Nanobody variants against a PilZ domain-containing protein

The target is a PilZ domain-containing protein from Gammaproteobacteria.

Target sequence: MNEQRKHPRTELALEVKISHQAMASVVLLTRDISESGVFVVTDGTVLPSVGSVVEGQVQGEMEDPPLVRMEVVRVEPDGVGLRFLTDD

Starting nanobody, numbered sequentially like the target: EVQLVESGGGVVQPGGSLRLSCAASGFTIGSYPTYWYRQAAGIERELIAAILSSGRIHYVDSVKGRFTISRDNSENTMYLQMNSLRAEDTGLYYCATLDVWSLLDNKLYWGQGTLVTVSS

This is the structural model for those sequences.
């Protein structure tokens, strides 16, 4: 059995609720994740433009999943790259 | 301690079927997202199917319609039914789960893998 942190990018499917003041919240599926960010599949959903800050929250049966602030850094035909923001 | 043990791999002809099992211990399988990955020789592991903790199911395009992921929470076991197998499905199949539900901490736990060989 191996336990390890993943490489810079790991293919990983998680449901993430994306929230922003200028849009209704939407649940999107991740395609991959790294220590610095995540790519979400938009499937036609429009997210705020590059430079906007959104909040993400993993969806599921777990109580009070943490909110993560992220910046839109890249828009592609299939999805959007989001960079995690550190706010110590 | 989290453990995942895959089984059910073997040798099968193209067009054949196999059912893989992933027995979990140290956590309740229905409370965490669980995944099947596969790894062909010389290639990085690729995600092929997932059951999210919500129960929502995700497949990658190359297996959609041919593979079915499921779980039995009373047996703490996840399954992958693989039908219409092709040569490109050959590889080591791993199940995996996340330890923590955070985008900032994406630590995965892995099984040891079970080998599937599709050859004529």
């Amino acid at each position: 059995m191996n336990e390890q942190r993943k490489h810079p990018r790991t293919e990983l499917a998680l449901e993430v609720k994306i929230s922003h003041q200028a849009m209704a919240s939407v649940v999107l599926l991740t395609r991959d994740i790294s220590e610095s960010g995540v790519f979400v599949v938009t499937d036609g959903t429009v997210l705020p433009s590059v430079g906007s800050v959104v909040e993400g929250q993993v969806q599921g049966e777990m109580e009070d999943p943490p909110l993560v602030r992220m910046e839109v850094v890249r828009v592609e035909p299939d999805g959007v790259g989001l960079r995690f923001l550190t706010d110590d | 301690e989290v453990q995942l043990v895959e089984s059910g791999g073997g040798v099968v002809q193209p067009g054949g079927s196999l059912r893989l099992s992933c027995a979990a211990s140290g956590f309740t399988i229905g409370s965490y997202p669980t995944y099947w990955y596969r790894q062909a020789a010389g290639i990085e592991r690729e995600l092929i199917a997932a059951i999210l903790s919500s129960g929502r199911i995700h497949y990658v395009d190359s297996v959609k319609g041919r593979f079915t992921i499921s779980r039995d929470n009373s047996e703490n076991t996840m399954y992958l039914q693989m039908n219409s197998l092709r040569a490109e499905d050959t590889g080591l199949y791993y199940c995996a789960t996340l330890d923590v539900w955070s985008l900032l901490d994406n630590k995965l736990y892995w099984g040891q893998g079970t080998l599937v060989t599709v050859s004529s």

Every structure and effect described here comes from computation rather than measurement.

1. Problem: In the binder, CDR2's L52 rests on target A13 and E15, while CDR3's L108 grazes target T10 and L12. Is the binder improved by L52I with L108I? Solution: It appears so; predicted binding improves, making this variant the incumbent, the design to beat. I52 keeps the same partners, and I108 sits more snugly against its pair, which may explain the gain.

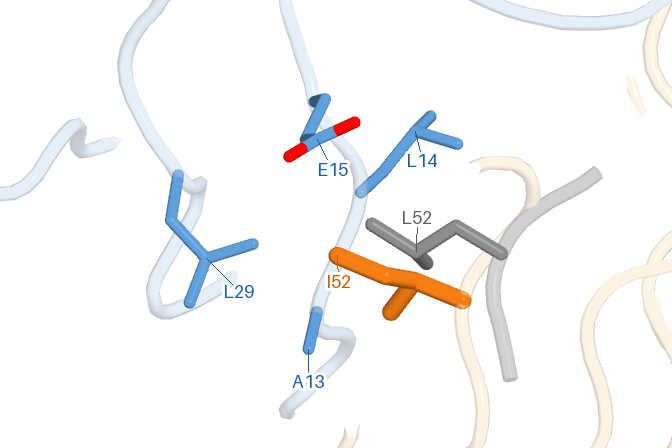
L52I near target A13, E15 and L29, with the old side chain gray, the new orange and the target blue. Only one of the repeated predictions is pictured each time, with dashes for its possible hydrogen bonds; the text goes by what most predictions agree on, which may be fewer bonds.

2. Problem: R56 forms a salt bridge with target E15, S102 touches target P66, and L104 meets target V68 and F84. Can we make R56Y, S102T and L104F without losing binding? Solution: No, predicted binding drops sharply. No reliable pose emerges, so lost charge and crowding in CDR3 are only possibilities.

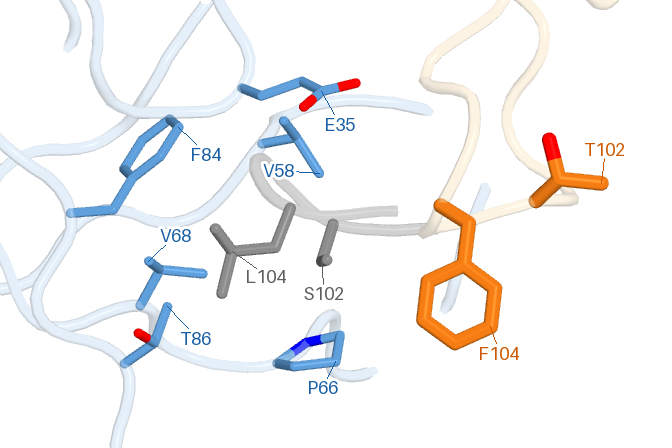
L104F and S102T overlaid on the incumbent's pose, near target P66, V68 and F84.

3. Problem: S102 lies against target P66, and I108 against target T10 and L12. How does the S102Y, I108D variant compare with the incumbent? Solution: It is predicted to bind far more weakly, and its placement is uncertain. Tyrosine may be too large, or aspartate may suit a leucine neighbor poorly.

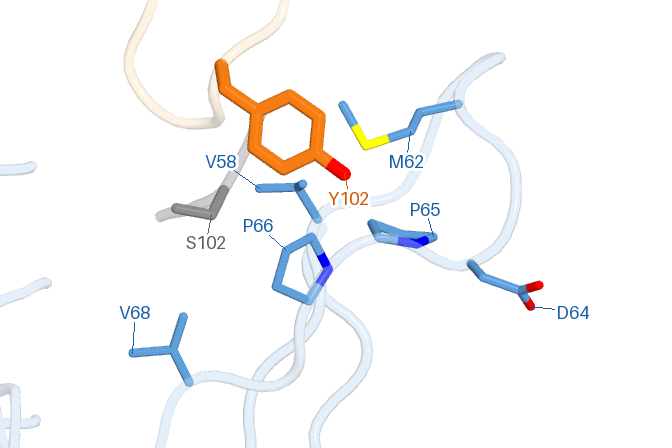
S102Y overlaid on the incumbent's pose, near target M62, P65 and P66.

4. Problem: L103 occupies a hydrophobic pocket of target V16, G56, V58, V68, M70 and F84, while S102 borders target P66. Would S102F with L103H strengthen the grip? Solution: No, the modelled grip weakens greatly. The new contacts cannot be trusted, but burying polar histidine is plausibly costly, and phenylalanine adds bulk.

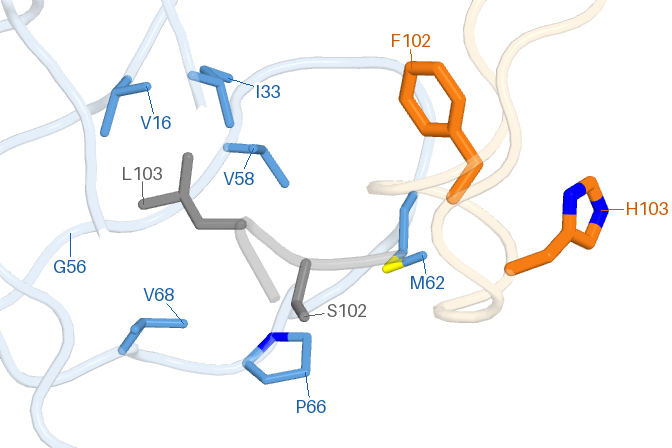
L103H and S102F overlaid on the incumbent's pose, near target V16, V58 and P66.

5. Problem: R56 pairs with target E15, and L103 fills the pocket. Does R56K with L103F leave binding unchanged? Solution: No, computed binding falls steeply. K56 preserves the salt bridge, while F103 gains target I33 and loses target M70. A rigid ring may fit less well than leucine, though neither replacement is tested alone.

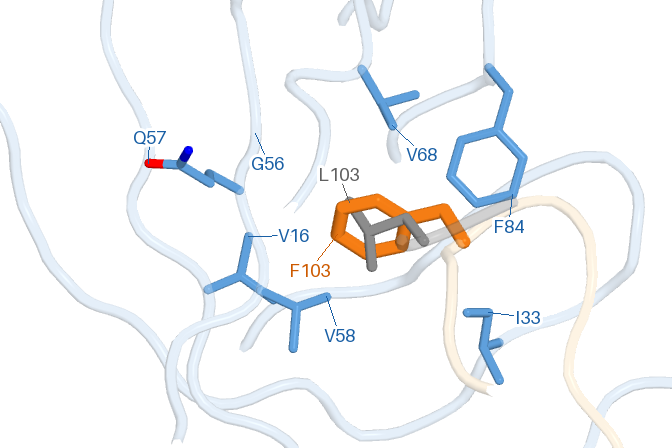
L103F among target V16, I33, V58 and F84.

6. Problem: Again S102 touches target P66 and L103 sits in the pocket. Is binding preserved, improved or reduced following S102D and L103Y? Solution: Greatly reduced, in the prediction, with no dependable pose. Tyrosine's size and hydroxyl probably suit the oily pocket badly, and the adjacent charge may hurt too.

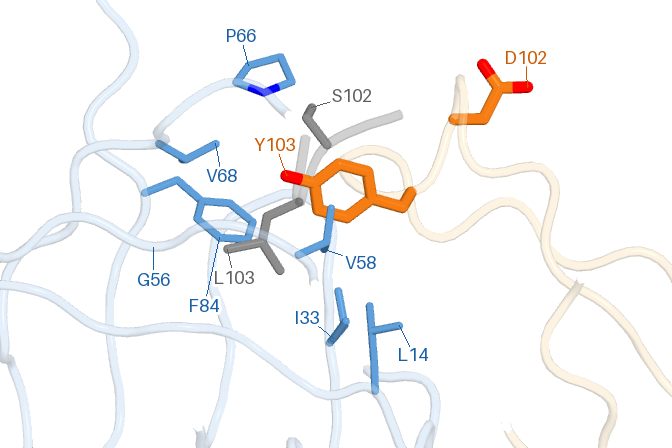
L103Y and S102D overlaid on the incumbent's pose, near target I33, P66 and F84.

7. Problem: CDR1's S31 brushes target E61, and I108 contacts target T10 and L12. Is the binder improved by S31K with I108L? Solution: It appears not; predicted binding worsens. K31 forms no salt bridge, L108 loses target T10, and L103 loses target G56. Thinner packing could be responsible, but the lysine cannot be ruled out.

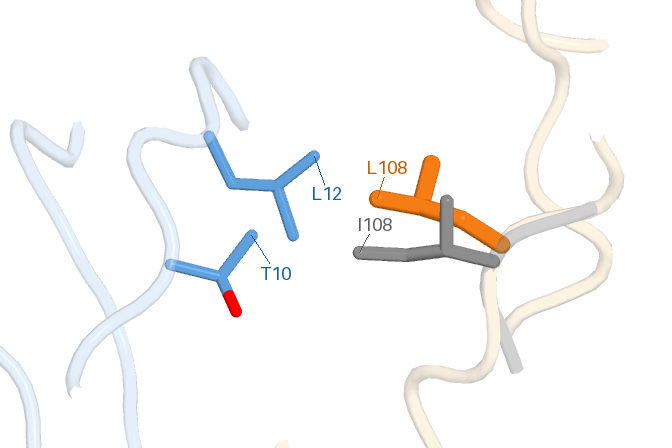
I108L beside target T10 and L12.

8. Problem: I52 rests on target A13 and E15, while CDR3's W101 skims target V58, M62, P65 and P66. Can we make I52F and W101V without losing binding? Solution: Yes, binding is expected to hold roughly steady, and the incumbent stays. F52 adds target L29, V101 settles against target M62 and P66, and S53 reaches target E61. Losses elsewhere, including S54's hydrogen bond to target E15, may offset these gains.

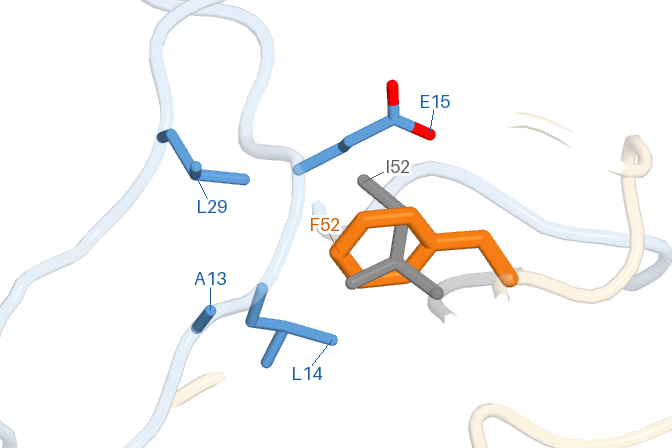
I52F beside target A13, E15 and L29.

9. Problem: R56 balances the charge of target E15, and S102 adjoins target P66. How does the R56E, S102K variant bind compared with the incumbent? Solution: Far more weakly, by prediction, and without a credible pose. The two glutamates probably repel each other, and long, charged lysine may be a poor substitute for serine.

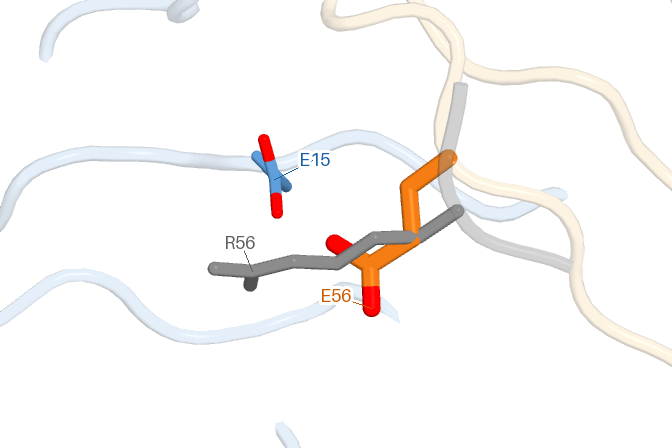
R56E beside target E15.

10. Problem: CDR1's T34 has no consistent target contact, while CDR2's S54 hydrogen-bonds to target E15. Would T34S with S54K strengthen the grip? Solution: No, the predicted grip is much weaker. K54 only grazes target E61, and S53 takes over bonding to target E15. Losing the small hydroxyl side chain at 54 seems the likelier cause.

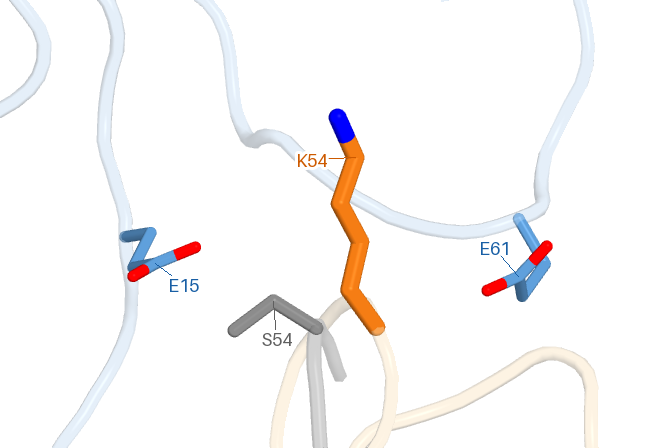
S54K with target E15 and E61.

11. Problem: CDR1's Y35 lies against target L12 and A13, hydrogen-bonding to the latter's backbone, and S102 meets target P66. Does Y35F with S102G leave binding unchanged? Solution: No, computed binding plunges, and the pose is unresolved. Phenylalanine lacks the bonding hydroxyl and glycine may loosen CDR3; either could matter.

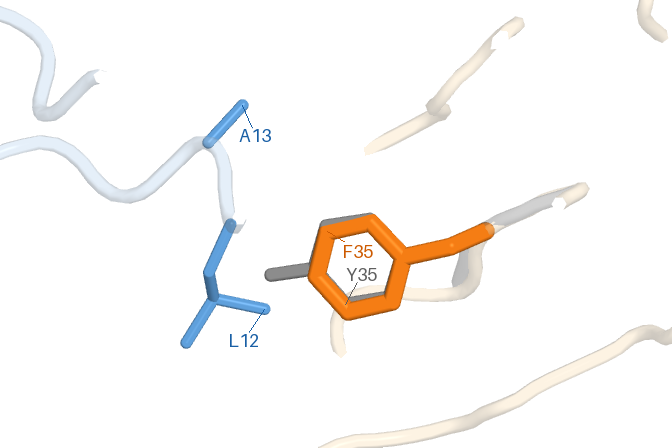
Y35F overlaid on the incumbent's pose, near target L12 and A13.

12. Problem: CDR3's N106 has no lasting contact in the incumbent, while I108 touches target T10 and L12. Is binding preserved, improved or reduced following N106Y and I108L? Solution: Improved, as modelled, and this variant becomes the incumbent. Y106 leans on target L12 and I33, L103 also reaches target I33, and L108 retains only target L12. Since I108L also appears in weaker variant 7, the added aromatic surface is the likelier help.

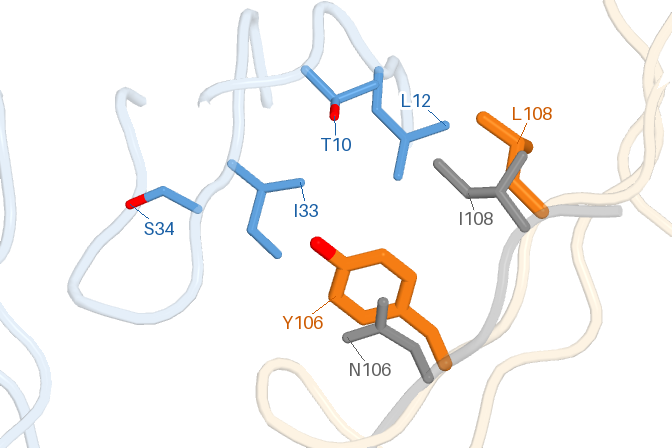
N106Y and I108L near target T10, L12 and I33.

13. Problem: T34 lacks a steady partner, I52 now touches target A13, E15 and L29, and W101 meets target M62. Is the binder improved by T34S, I52L and W101R? Solution: It appears so; predicted binding rises, and all three enter the incumbent. Their partners are unchanged, but S53 gains a hydrogen bond to the backbone of target Q59, and S54's backbone bonds to target E15. These bonds may outweigh losing R56's salt bridge and L103's contact with target V68, though no single replacement can be credited.

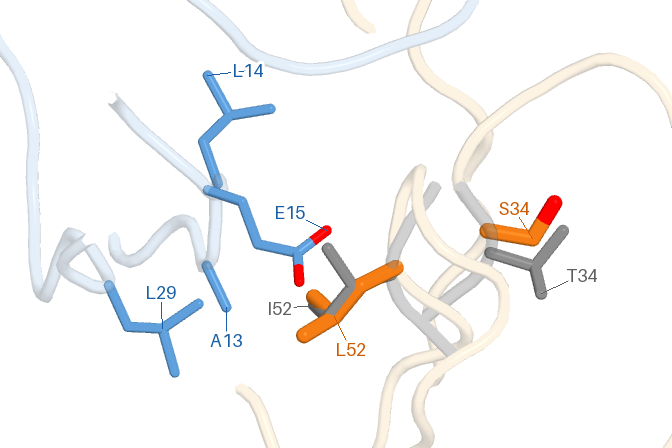
I52L and T34S, with target A13, E15 and L29.

14. Problem: Y35 covers target L12 and bonds to the backbone of target A13, while CDR3's L98 contacts target L12 and L14. Can we make Y35V and L98I without losing binding? Solution: No, expect a large drop. I98 keeps both partners, but V35 loses steady contact. Valine is probably too short to do tyrosine's work, and gains elsewhere, including R56's restored salt bridge, do not compensate.

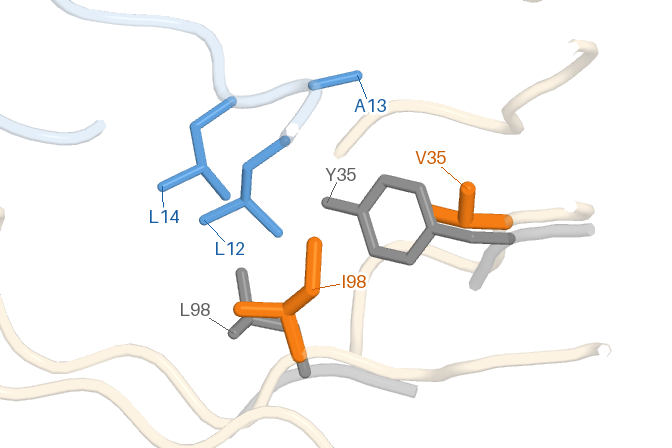
L98I and Y35V near target L12, A13 and L14.

15. Problem: R101 touches target M62, L103 fills the pocket, and Y106 meets target I33. How does the R101P, L103N, Y106T variant compare with the incumbent? Solution: Its predicted binding is far weaker. T106 contacts target L12 and I33, but P101 and N103 only skim the target, and S53 loses its hydrogen bond. Polar asparagine likely leaves the pocket poorly filled, and proline may distort the loop.

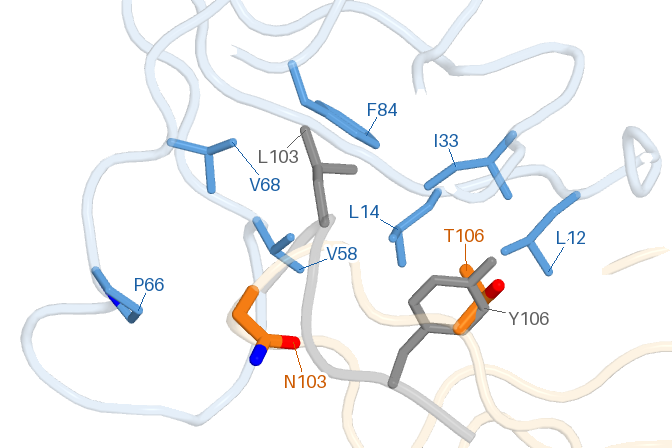
L103N and Y106T near target L12, I33, V58 and V68.

16. Problem: S53 bonds to the backbone of target Q59, L98 touches target L12 and L14, and L103 occupies the pocket. Would S53D, L98I and L103D strengthen the grip? Solution: No, the computed grip is much weaker. The binder shifts: D53 meets target G60 and bonds to the backbone of target E61, I98 keeps its partners, and D103 disengages. The cost of burying a charge is a likely cause.

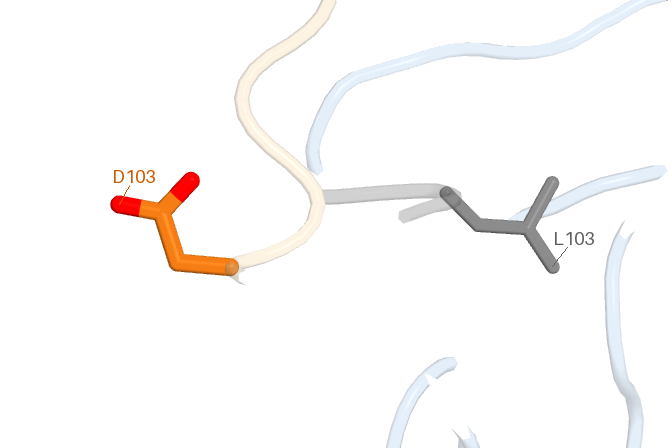
L103D, with the earlier binder overlaid on the new pose and no target residue close enough to draw.

The best design is variant 13, predicted to bind far better than the start, with a confidently modelled interface. It carries T34S, W101R and N106Y; positions 52 and 108 are leucine again.

Final sequence: EVQLVESGGGVVQPGGSLRLSCAASGFTIGSYPSYWYRQAAGIERELIAAILSSGRIHYVDSVKGRFTISRDNSENTMYLQMNSLRAEDTGLYYCATLDVRSLLDYKLYWGQGTLVTVSS

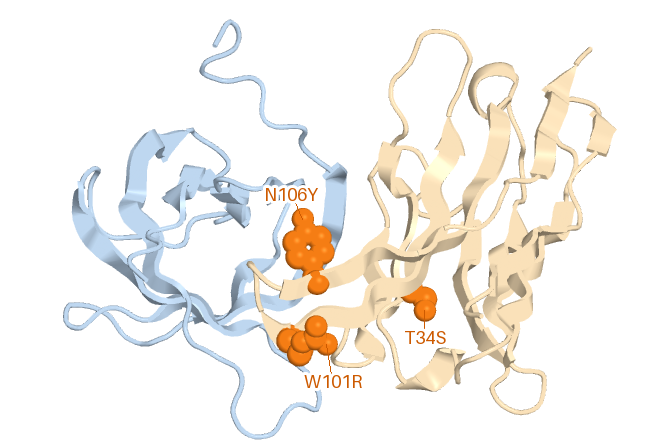
The final complex, with the target pale blue, the binder pale orange and side chains differing from the start as orange spheres.

What does this target want? The predictions favor leucine at binder position 103, among target V16, I33, V58, M70 and F84, with further hydrophobic packing from binder L98, V100, L104 and Y106. They also favor hydrogen bonds along the target strand from E11 to E15, supplied by binder Y35, Y37, S54 and the backbone of L47, plus binder S53's bond to target Q59.

In the binder, position 52 accepts several hydrophobic side chains, 101 tolerates varied chemistry, and R56's salt bridge appears dispensable. The predictions disfavor polar, charged or aromatic residues at 103, losing tyrosine at 35, and lysine at 54. Every variant replacing R56 or S102 also fares badly. Because replacements always come in groups, each of these preferences remains an inference.